# Fitting a nanobody to Cps7J

This site on Cps7J, from Streptococcus suis, mixes oily and polar chemistry. Leucines and phenylalanines lie among serines, charged side chains and exposed backbone, on helices and neighbouring loops. A binder must cover the hydrophobic surface while offering partners to the polar groups it takes away from water.

Target sequence: MNIEFFGPPGTGKTYITEKLTGISRQEQKDNSHKKSIRLLKKFSKYSPPSLFYRYKIKKVLSGKVLHYHYHDTSLEEMIDSIVLVATSYRLNLRPDGILDEGLVQRVVSMGINFQLSKNIILGLIELFSLPLSDVKVVFISMDKSKILRSIQERGRKESKMDYFEDDKLTNFVEQYIEVCQFIAESFHFETITRSDFSKFIEENKRK

Starting nanobody sequence: QVQLQESGGGLVQAGGSLRLSCAASGNTDSIDYMGWYRQAPGKEREFVAAINWEGSTKYADSVKGRFTISRDNAKNTVYLQMNSLKPEDTAVYYCASQLGRYWGQGTQVTVSS

A model of the two together, with the target as the first chain:
């Protein structure tokens, strides 16, 4: 069964994904050079369904201003990454080398960065219902204070979020939690916390 | 704001066929996805088949070649033609729209050996 996690930064998505798949980051990186991945990237850029998804996303973002950014990532790079993952899901090609984050996560992150309303973000996720149809989507819920502490303890200089003033960071995290909760409730996605990880891993390990 | 109604379930012998229907009513202008899921006793609900309004389809491996999903947009209805039925296909079949935001009540399919 295909599983995807989503939630605010610092909730442990990468950790539980690696534990469930047994695939290290290095193995994932090595797999990214396969011919099938190169073909998937080409198909995700030029196929008629991919062109449709790109059009719909651009239409939603028309006239919008990027308010938050995680990295110096262009709008086209955001769209490319979303459409690549959607194409992978649609074709049942879940190669280990291309999926650092899932489709729901990428759409939510983009929506928050552009300050889209939660209903608009919901509609964007609905656009991808067919790619997501056989994917088990799991929300990782975590208290605001623990998320803020996790981000501050990283102390990294790698994203603009790491330089946010305390008020801006708090507002960002609050918005992220609210949107993720709304999405999980609307689609009836399973919700787990970090205390559930060991049990969830044992129940879902190795397919 | 969307209501889904399944029909066409029943009892059938192994090797037989059934056709399930899912009719959508209410605010159907926003629906671009319809899917079938099933749940056998004591098991988790699993994906069966889905179709979007463009006619693109997706099938679980366990039903490929035996089940066919189709859509009548004029009637806002989706069909699941189930051929070569096996006892393992026994389950309650649920219709879902918009990635499971809306669900029908389910229809029982029982395949006897």
């Amino acid at each position: 069964m295909n599983i995807e996690f989503f939630g605010p930064p610092g909730t442990g998505k990468t950790y539980i994904t690696e534990k469930l798949t047994g695939i290290s980051r290095q193995e994932q990186k090595d797999n990214s050079h396969k011919k099938s991945i190169r073909l998937l990237k080409k198909f995700s850029k030029y196929s008629p369904p991919s062109l449709f998804y790109r059009y719909k996303i651009k239409k939603v973002l028309s006239g919008k201003v990027l308010h938050y950014h995680y990295h110096d990532t262009s709008l086209e790079e955001m769209i490319d990454s979303i459409v690549l993952v959607a194409t992978s899901y649609r074709l049942n090609l879940r190669p280990d080398g291309i999926l650092d984050e899932g489709l729901v996560q990428r759409v939510v992150s983009m929506g928050i960065n552009f300050q889209l309303s939660k209903n608009i973000i919901l509609g964007l996720i609905e656009l991808f219902s067919l790619p997501l149809s056989d994917v088990k989507v799991v929300f990782i819920s975590m208290d605001k204070s623990k998320i803020l502490r996790s981000i501050q303890e990283r102390g990294r200089k790698e994203s603009k979020m790491d330089y946010f003033e305390d008020d801006k960071l708090t507002n960002f995290v609050e918005q992220y939690i609210e949107v993720c909760q709304f999405i999980a409730e609307s689609f009836h996605f399973e919700t787990i916390t970090r205390s559930d990880f060991s049990k969830f891993i044992e129940e879902n390990k190795r397919k | 704001q969307v209501q889904l109604q399944e029909s066409g379930g029943g009892l059938v012998q192994a090797g037989g066929s059934l056709r399930l229907s899912c009719a959508a009513s209410g605010n159907t202008d926003s629906i671009d996805y319809m899917g079938w899921y099933r749940q056998a006793p004591g098991k988790e609900r699993e994906f069966v088949a889905a179709i979007n309004w463009e006619g693109s389809t997706k099938y679980a491996d366990s039903v490929k070649g035996r089940f066919t999903i189709s859509r009548d947009n004029a009637k806002n209805t989706v069909y699941l033609q189930m051929n070569s039925l096996k006892p393992e296909d026994t389950a309650v079949y649920y219709c879902a729209s918009q990635l499971g935001r809306y669900w029908g009540q389910g229809t029982q399919v029982t395949v006897s050996s």

All structures and binding outcomes here are computed, not measured. Each design edits the baseline, the best design so far. Edited residues belong to the binder, and their contact partners to the target. CDR1, CDR2 and CDR3 are the nanobody's variable loops, held by its framework.

## Design 1: tyrosine 33 to tryptophan, leucine 99 to phenylalanine

Tyr33 in CDR1 rests against target Ser129, Leu130 and Ser133. Leu99 in CDR3 covers a largely hydrophobic patch of Ser129, Leu132, Phe187 and Phe189.

Enlarging both is predicted to be very harmful. The model finds no reliable placement for the binder. Crowding is plausible, though either ring could be responsible.

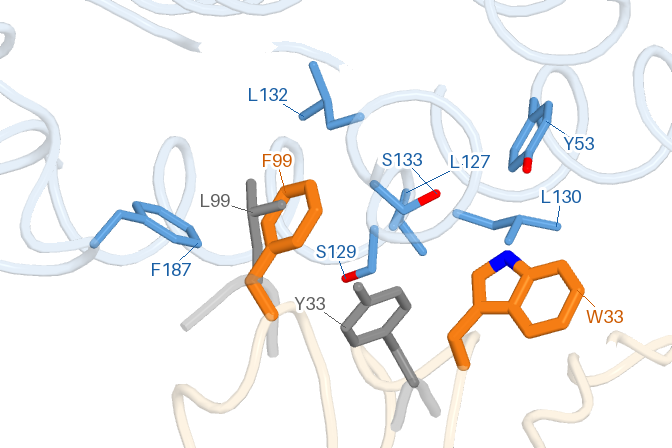
The edits to Trp33 and Phe99 near target Leu130, Leu132 and Phe187, with old side chains gray, new ones orange and target residues blue. Here and below, any dashes link polar atoms that lie close in one sampled model; some don't hold up in repeat predictions, and the text doesn't count them.

## Design 2: serine 56 to glycine, lysine 58 to asparagine, glutamine 98 to lysine

In CDR2, Ser56 grazes target Leu130. Lys58 lies against Leu130, forms a salt bridge with Asp134 and hydrogen-bonds to the backbone of Tyr89 and Pro131. Gln98 in CDR3 contacts Glu126.

By the model, this design is far less likely to bind. Its position is uncertain, so contacts cannot identify the cause.

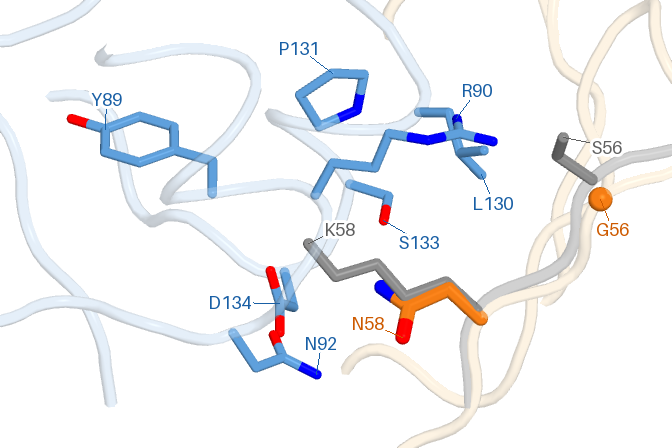
The edits to Asn58 and Gly56, overlaid on the baseline pose near target Tyr89, Leu130 and Asp134.

## Design 3: aspartate 32 to asparagine, glutamine 98 to leucine

Asp32 in CDR1 has no lasting target contact, while Gln98 meets target Glu126.

The pair is expected to reduce affinity sharply, and no dependable complex emerges. Leucine may be a poor neighbour for a carboxylate, or Asp32 may support its own loop.

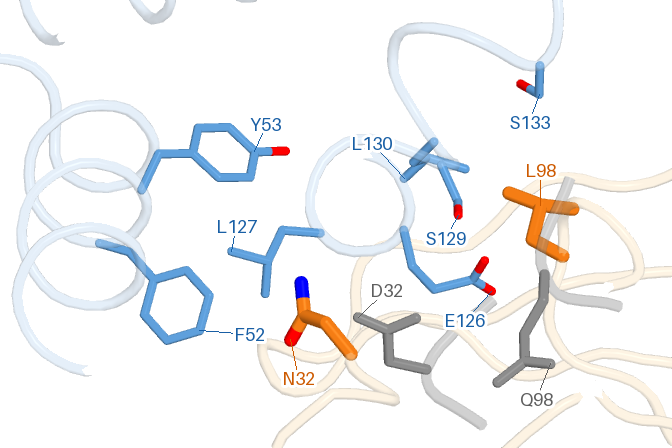
The edits to Leu98 and Asn32, with target Phe52, Glu126 and Leu130.

## Design 4: glutamate 54 to aspartate, leucine 99 to glutamate, glycine 100 to asparagine

Glu54 in CDR2 lacks a steady partner. Leu99 covers the hydrophobic patch, and Gly100 in CDR3 skims target Phe187 and His188.

These edits are predicted to be harmful. Glu99 keeps leucine's neighbours and adds a backbone hydrogen bond to Ser129, while binder Arg101 gains one to His188. Contacts at 54 and 100 stay the same. The cost of placing a charge against hydrophobic residues probably outweighs the new bonds.

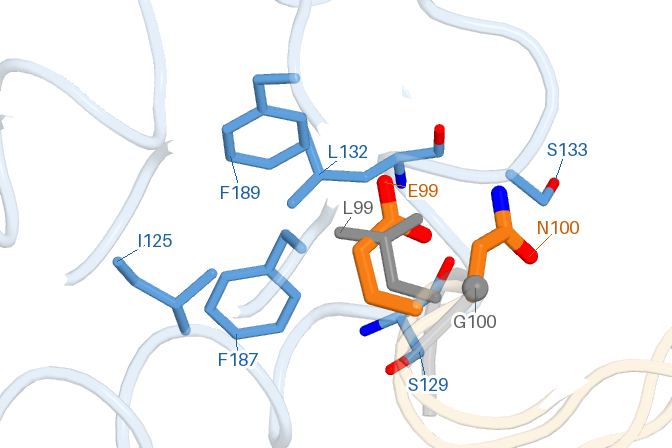
The edits to Glu99 and Asn100 beside target Ser129, Leu132 and Phe187.

## Design 5: lysine 58 to asparagine, glycine 100 to arginine

The baseline is still the starting nanobody, where Lys58 bonds to target Asp134, Tyr89 and Pro131, and Gly100 makes only glancing contact.

This design is more likely to bind, by the model, and becomes the baseline. Asn58 gives up lysine's bonds but stays on Leu130 and hydrogen-bonds to Ser133. Arg100 bonds to the backbone of Leu132 and Val135. Elsewhere, binder Glu44 gains a salt bridge with Lys136, and binder Thr57 and Leu99 gain backbone bonds to Arg90 and Ser129, respectively. Such scattered gains suggest better overall seating, which either edit could drive.

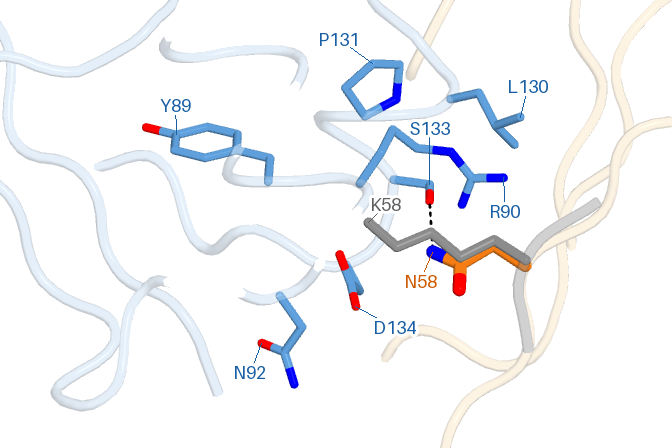
The edit to Asn58 among target Leu130, Ser133 and Asp134.

## Design 6: glutamine 98 to tyrosine, arginine 100 to asparagine

Gln98 touches target Glu126, and Arg100 reaches the backbone of Leu132 and Val135.

A large drop in affinity is expected. Tyr98 still meets Glu126, but Asn100 only brushes Phe187 and His188. The lost hydrogen bonds may matter in this setting, as may the bulky ring at 98.

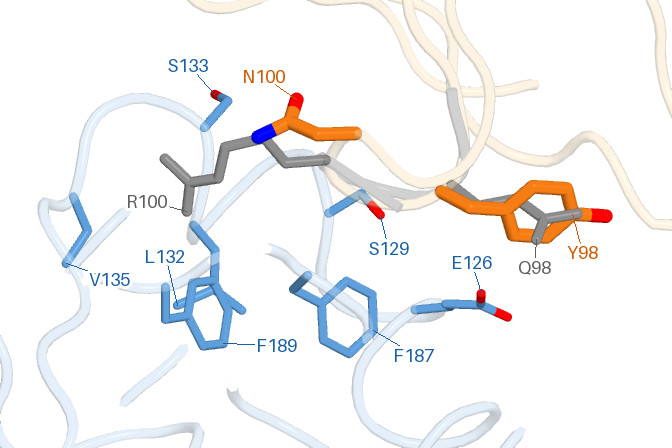
The edits to Asn100 and Tyr98 near target Glu126, Leu132 and Val135.

## Design 7: leucine 99 to valine, arginine 100 to asparagine

Leu99 spans target Leu132, Phe187 and Phe189, next to the backbone bonds made by Arg100.

Shortening both is predicted to be strongly harmful, and leaves no trustworthy pose. Valine branches close to the backbone and may not reach across the patch, although its effect is not isolated.

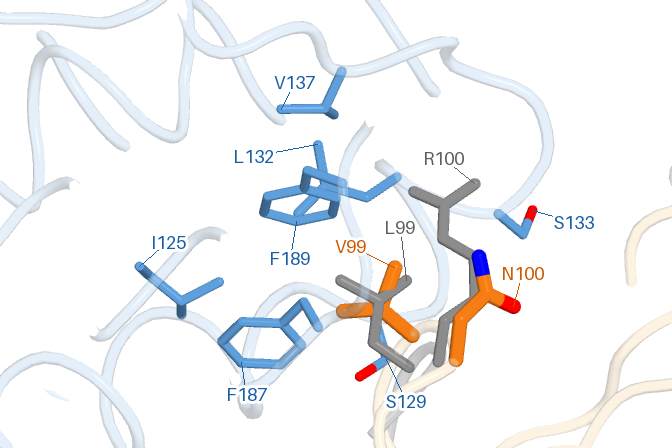
The edits to Val99 and Asn100 by target Leu132, Phe187 and Phe189.

## Design 8: tyrosine 33 to leucine, asparagine 58 to glutamine

Tyr33 covers target Ser129, Leu130 and Ser133, while Asn58 touches Leu130 and bonds to Ser133.

The model makes binding much less likely. Leu33 loses Ser133, and Gln58 bonds to Arg90 instead. Binder Gln98 also leaves Glu126, and Leu99 loses Phe189 and its bond to Ser129. Loosening the hold around Ser133 may therefore unsettle CDR3 too.

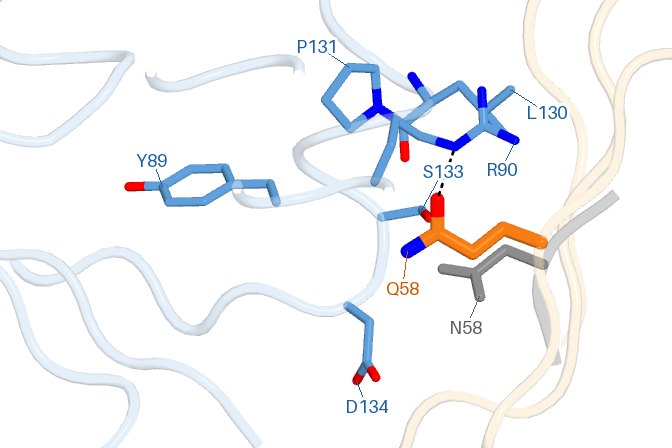
The edit to Gln58 near target Arg90, Leu130 and Ser133.

## Design 9: serine 56 to glycine, leucine 99 to valine, arginine 100 to aspartate

Ser56 lightly touches target Leu130, Leu99 occupies the hydrophobic patch, and Arg100 bonds to target backbone.

Together the edits are expected to reduce affinity greatly. No clear binding mode remains. Aspartate's charged side chain cannot donate hydrogen bonds to backbone carbonyls, which may compound valine's short reach.

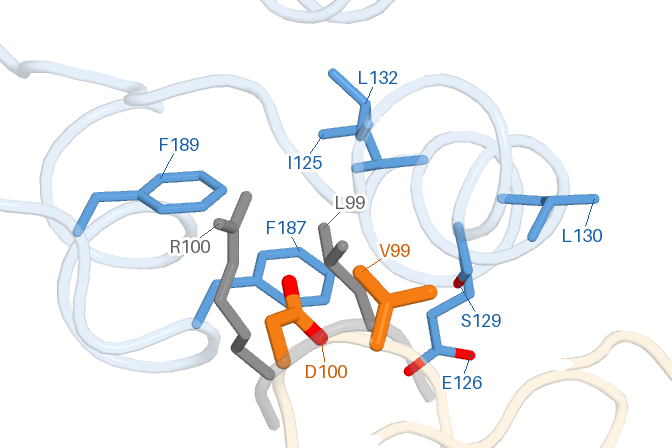
The edits to Val99 and Asp100, superimposed on the baseline pose near target Leu132, Phe187 and Phe189.

## Design 10: glutamine 98 to tyrosine, arginine 101 to histidine

Both CDR3 residues meet target Glu126, Arg101 through a salt bridge. Arg101 also lies along Leu122 and Phe187 and makes a backbone bond to His188.

This pair is predicted to be very harmful. The model cannot place the binder with confidence. Histidine, shorter and mostly neutral, probably cannot sustain the salt bridge, and Tyr98 may add to the loss.

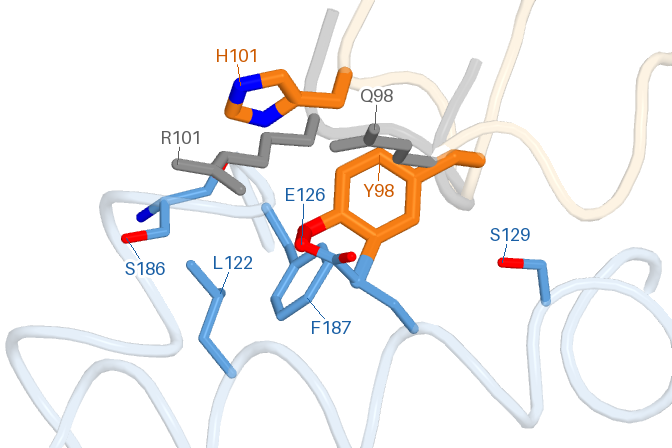
The edits to His101 and Tyr98 beside target Leu122, Glu126 and Phe187.

## Design 11: tyrosine 33 to leucine, asparagine 58 to tyrosine, arginine 101 to lysine

Tyr33 and Asn58 share target Leu130 and Ser133, and Arg101 pairs with Glu126.

Binding becomes far less likely, by the model, with no reliable structure to inspect. Keeping a positive charge at 101 is not enough in this combination, perhaps because the fit around Ser133 changes as well.

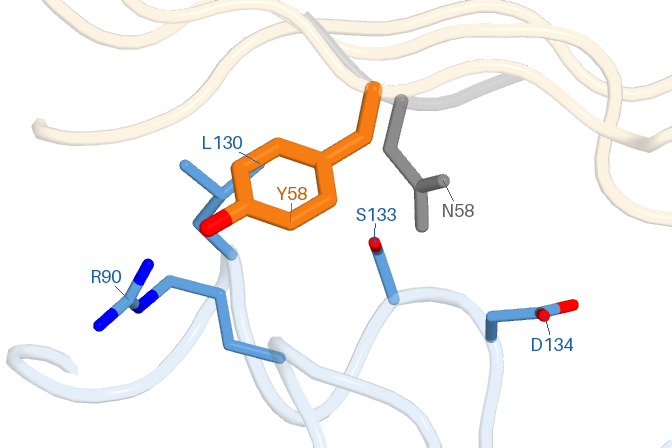
The edit to Tyr58 near target Arg90, Leu130 and Ser133.

## Design 12: glutamate 54 to aspartate, leucine 99 to tyrosine

Glu54 now grazes target Phe52. Leu99 sits on the hydrophobic patch with a backbone bond to Ser129.

The edits are expected to enhance affinity, and both enter the baseline. Asp54 has no steady contact, while Tyr99 covers the same patch without the Ser129 bond. Binder Arg100 shifts from Leu132 to Phe187, and binder Asn52 contacts Leu130. Framework Tyr37 loses its bond to Ser133, and Gln98 loosens from Glu126.

Tyrosine may fill the patch more fully. If so, the loss with Phe99 in design 1 could reflect Trp33, the missing hydroxyl or the different baseline.

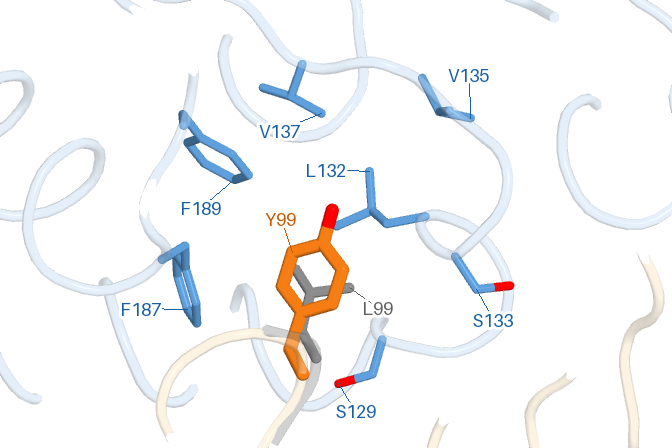
The edit to Tyr99 against target Leu132, Phe187 and Phe189.

## Design 13: isoleucine 51 to glutamine, tyrosine 99 to leucine

Ile51 in CDR2 scarcely reaches target Leu130, and Tyr99 covers the patch.

This design is predicted to be harmful. Gln51 remains peripheral. The contacts lost in design 12 return, but binder Arg100 loses its bonds to Phe187 and His188. Since Asp54 stays, the result supports tyrosine at 99, though Gln51 could also disturb the nanobody's own packing.

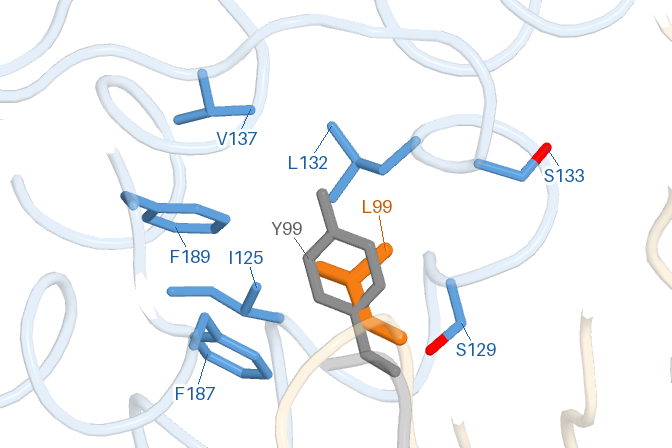
The edit to Leu99 beside target Ser129, Leu132 and Phe189.

## Design 14: serine 56 to glycine, glutamine 98 to lysine, arginine 100 to glutamine

Ser56 skims target Arg90 and Leu130, and Gln98 skims Glu126 and Phe187. Arg100 bonds to the backbone of Phe187 and His188 and leans on Phe187 and Phe189.

The model finds this design more likely to bind, making it the baseline. Gly56 and Gln100 make only faint contact, but Lys98 settles against Glu126. Binder Tyr37 regains its bond to Ser133, and Tyr99 gains a backbone bond to Ser129. Charge attraction at 98 may help, although no salt bridge appears there.

Gly56, Asn58 and Lys98 are the very edits that fare badly in design 2, so their value seems to depend on the surrounding sequence.

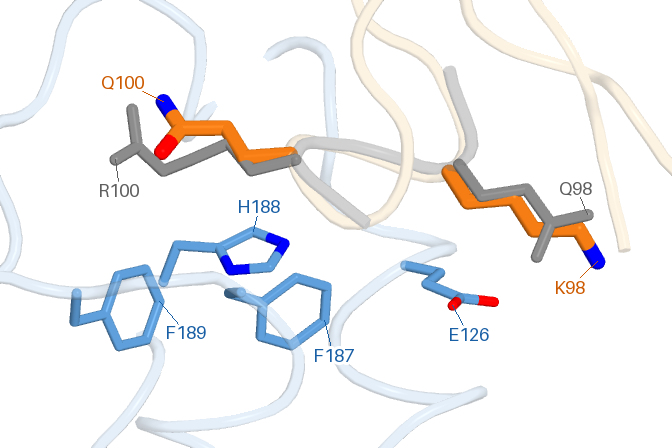
The edits to Gln100 and Lys98 near target Glu126, Phe187 and His188.

## Design 15: tyrosine 99 to valine, arginine 101 to tryptophan

Tyr99 covers the patch and now also bonds to the backbone of target Leu132. Arg101 holds Leu122, Glu126, Phe187 and His188.

Predicted affinity falls steeply. The binder adopts another pose, with Trp101 against target Phe43, Pro49, Arg90 and their neighbours, and Val99 just reaching Arg90 and Leu130. The edits probably remove CDR3's anchors to the original site.

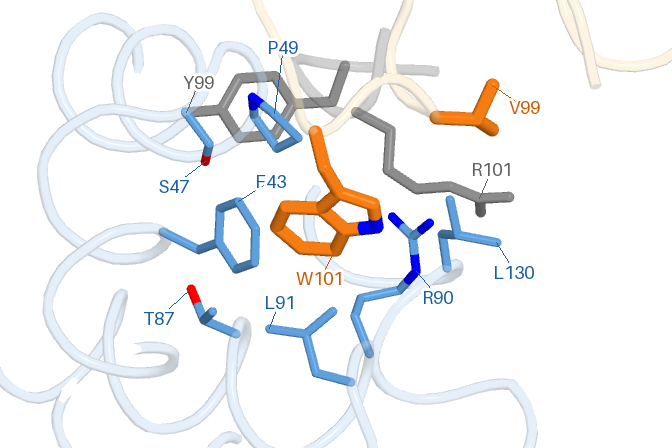
The edits to Trp101 and Val99 near target Phe43, Pro49 and Arg90, with the old binder overlaid on the new pose.

## Design 16: tyrosine 33 to glutamine, arginine 101 to leucine

Tyr33 lies over target Ser129, Leu130 and Ser133, while Arg101 bridges to Glu126.

Replacing both is predicted to be severely harmful, and the placement becomes uncertain. Likely causes are the loss of a broad aromatic face at 33 and of the charge pair at 101.

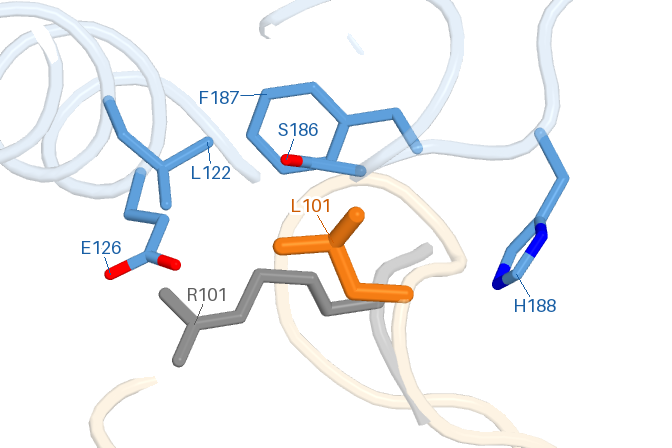
The edit to Leu101, laid onto the baseline pose near target Leu122, Glu126 and Phe187.

## Design 17: glycine 56 to phenylalanine, threonine 57 to tyrosine

In CDR2, Gly56 brushes target Leu130, and Thr57 makes a backbone bond to Arg90.

The two rings are expected to reduce affinity greatly. Phe56 reaches target Pro48 and Pro49, but Tyr57 loses the Arg90 bond. Binder Asp54 replaces Trp53 against target Phe52, and binder Glu44 leaves both Lys136 and the like-charged Glu190. The added bulk may tilt the nanobody out of its seat.

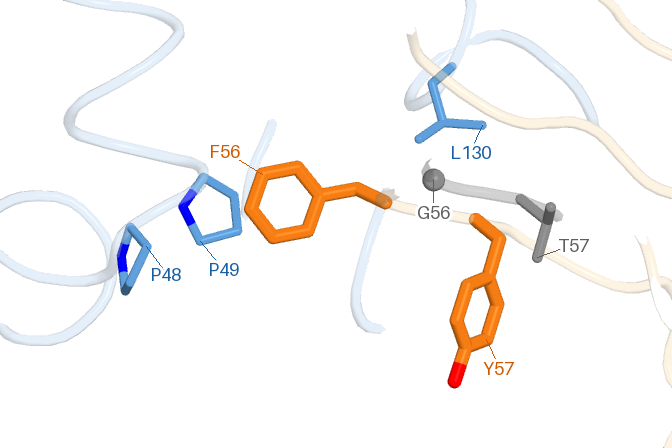
The edits to Phe56 and Tyr57 with target Pro48, Pro49 and Leu130.

## The edits carried forward

Design 14 is the best overall and, by the model, far more likely to bind than the start, with a confidently predicted interface. It carries glutamate 54 to aspartate, serine 56 to glycine, lysine 58 to asparagine, glutamine 98 to lysine, leucine 99 to tyrosine and glycine 100 to glutamine.

Final sequence: QVQLQESGGGLVQAGGSLRLSCAASGNTDSIDYMGWYRQAPGKEREFVAAINWDGGTNYADSVKGRFTISRDNAKNTVYLQMNSLKPEDTAVYYCASKYQRYWGQGTQVTVSS

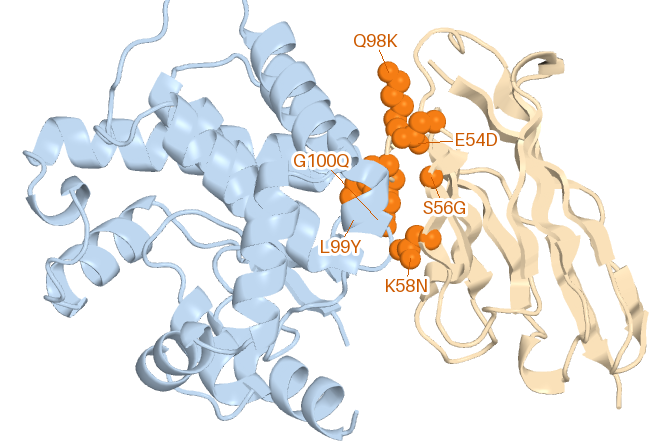
The final complex, with the target pale blue, the binder pale orange and side chains that differ from the start as orange spheres.

## What Cps7J wants from a binder

Every design combines edits, so preferences at single positions are inferences. In CDR3, the predictions favor tyrosine at 99 to cover target Leu132, Phe187 and Phe189, and arginine at 101 to pair with Glu126 while lying along Leu122 and Phe187. Lysine at 98 and glutamine at 100 suit this arrangement, though both positions appear to depend on context.

Around target Leu130 and Ser133, the predictions favor tyrosine at 33 and a short, polar asparagine at 58. The binder's framework adds support, with Tyr37 bonding to Ser133, Phe47 resting on Ser133 and Asp134, and Glu44 pairing with Lys136.

They disfavor designs with valine or glutamate at 99, leucine or tyrosine at 98, asparagine or aspartate at 100, paired aromatics at 56 and 57, or any tested replacement of Tyr33 or Arg101.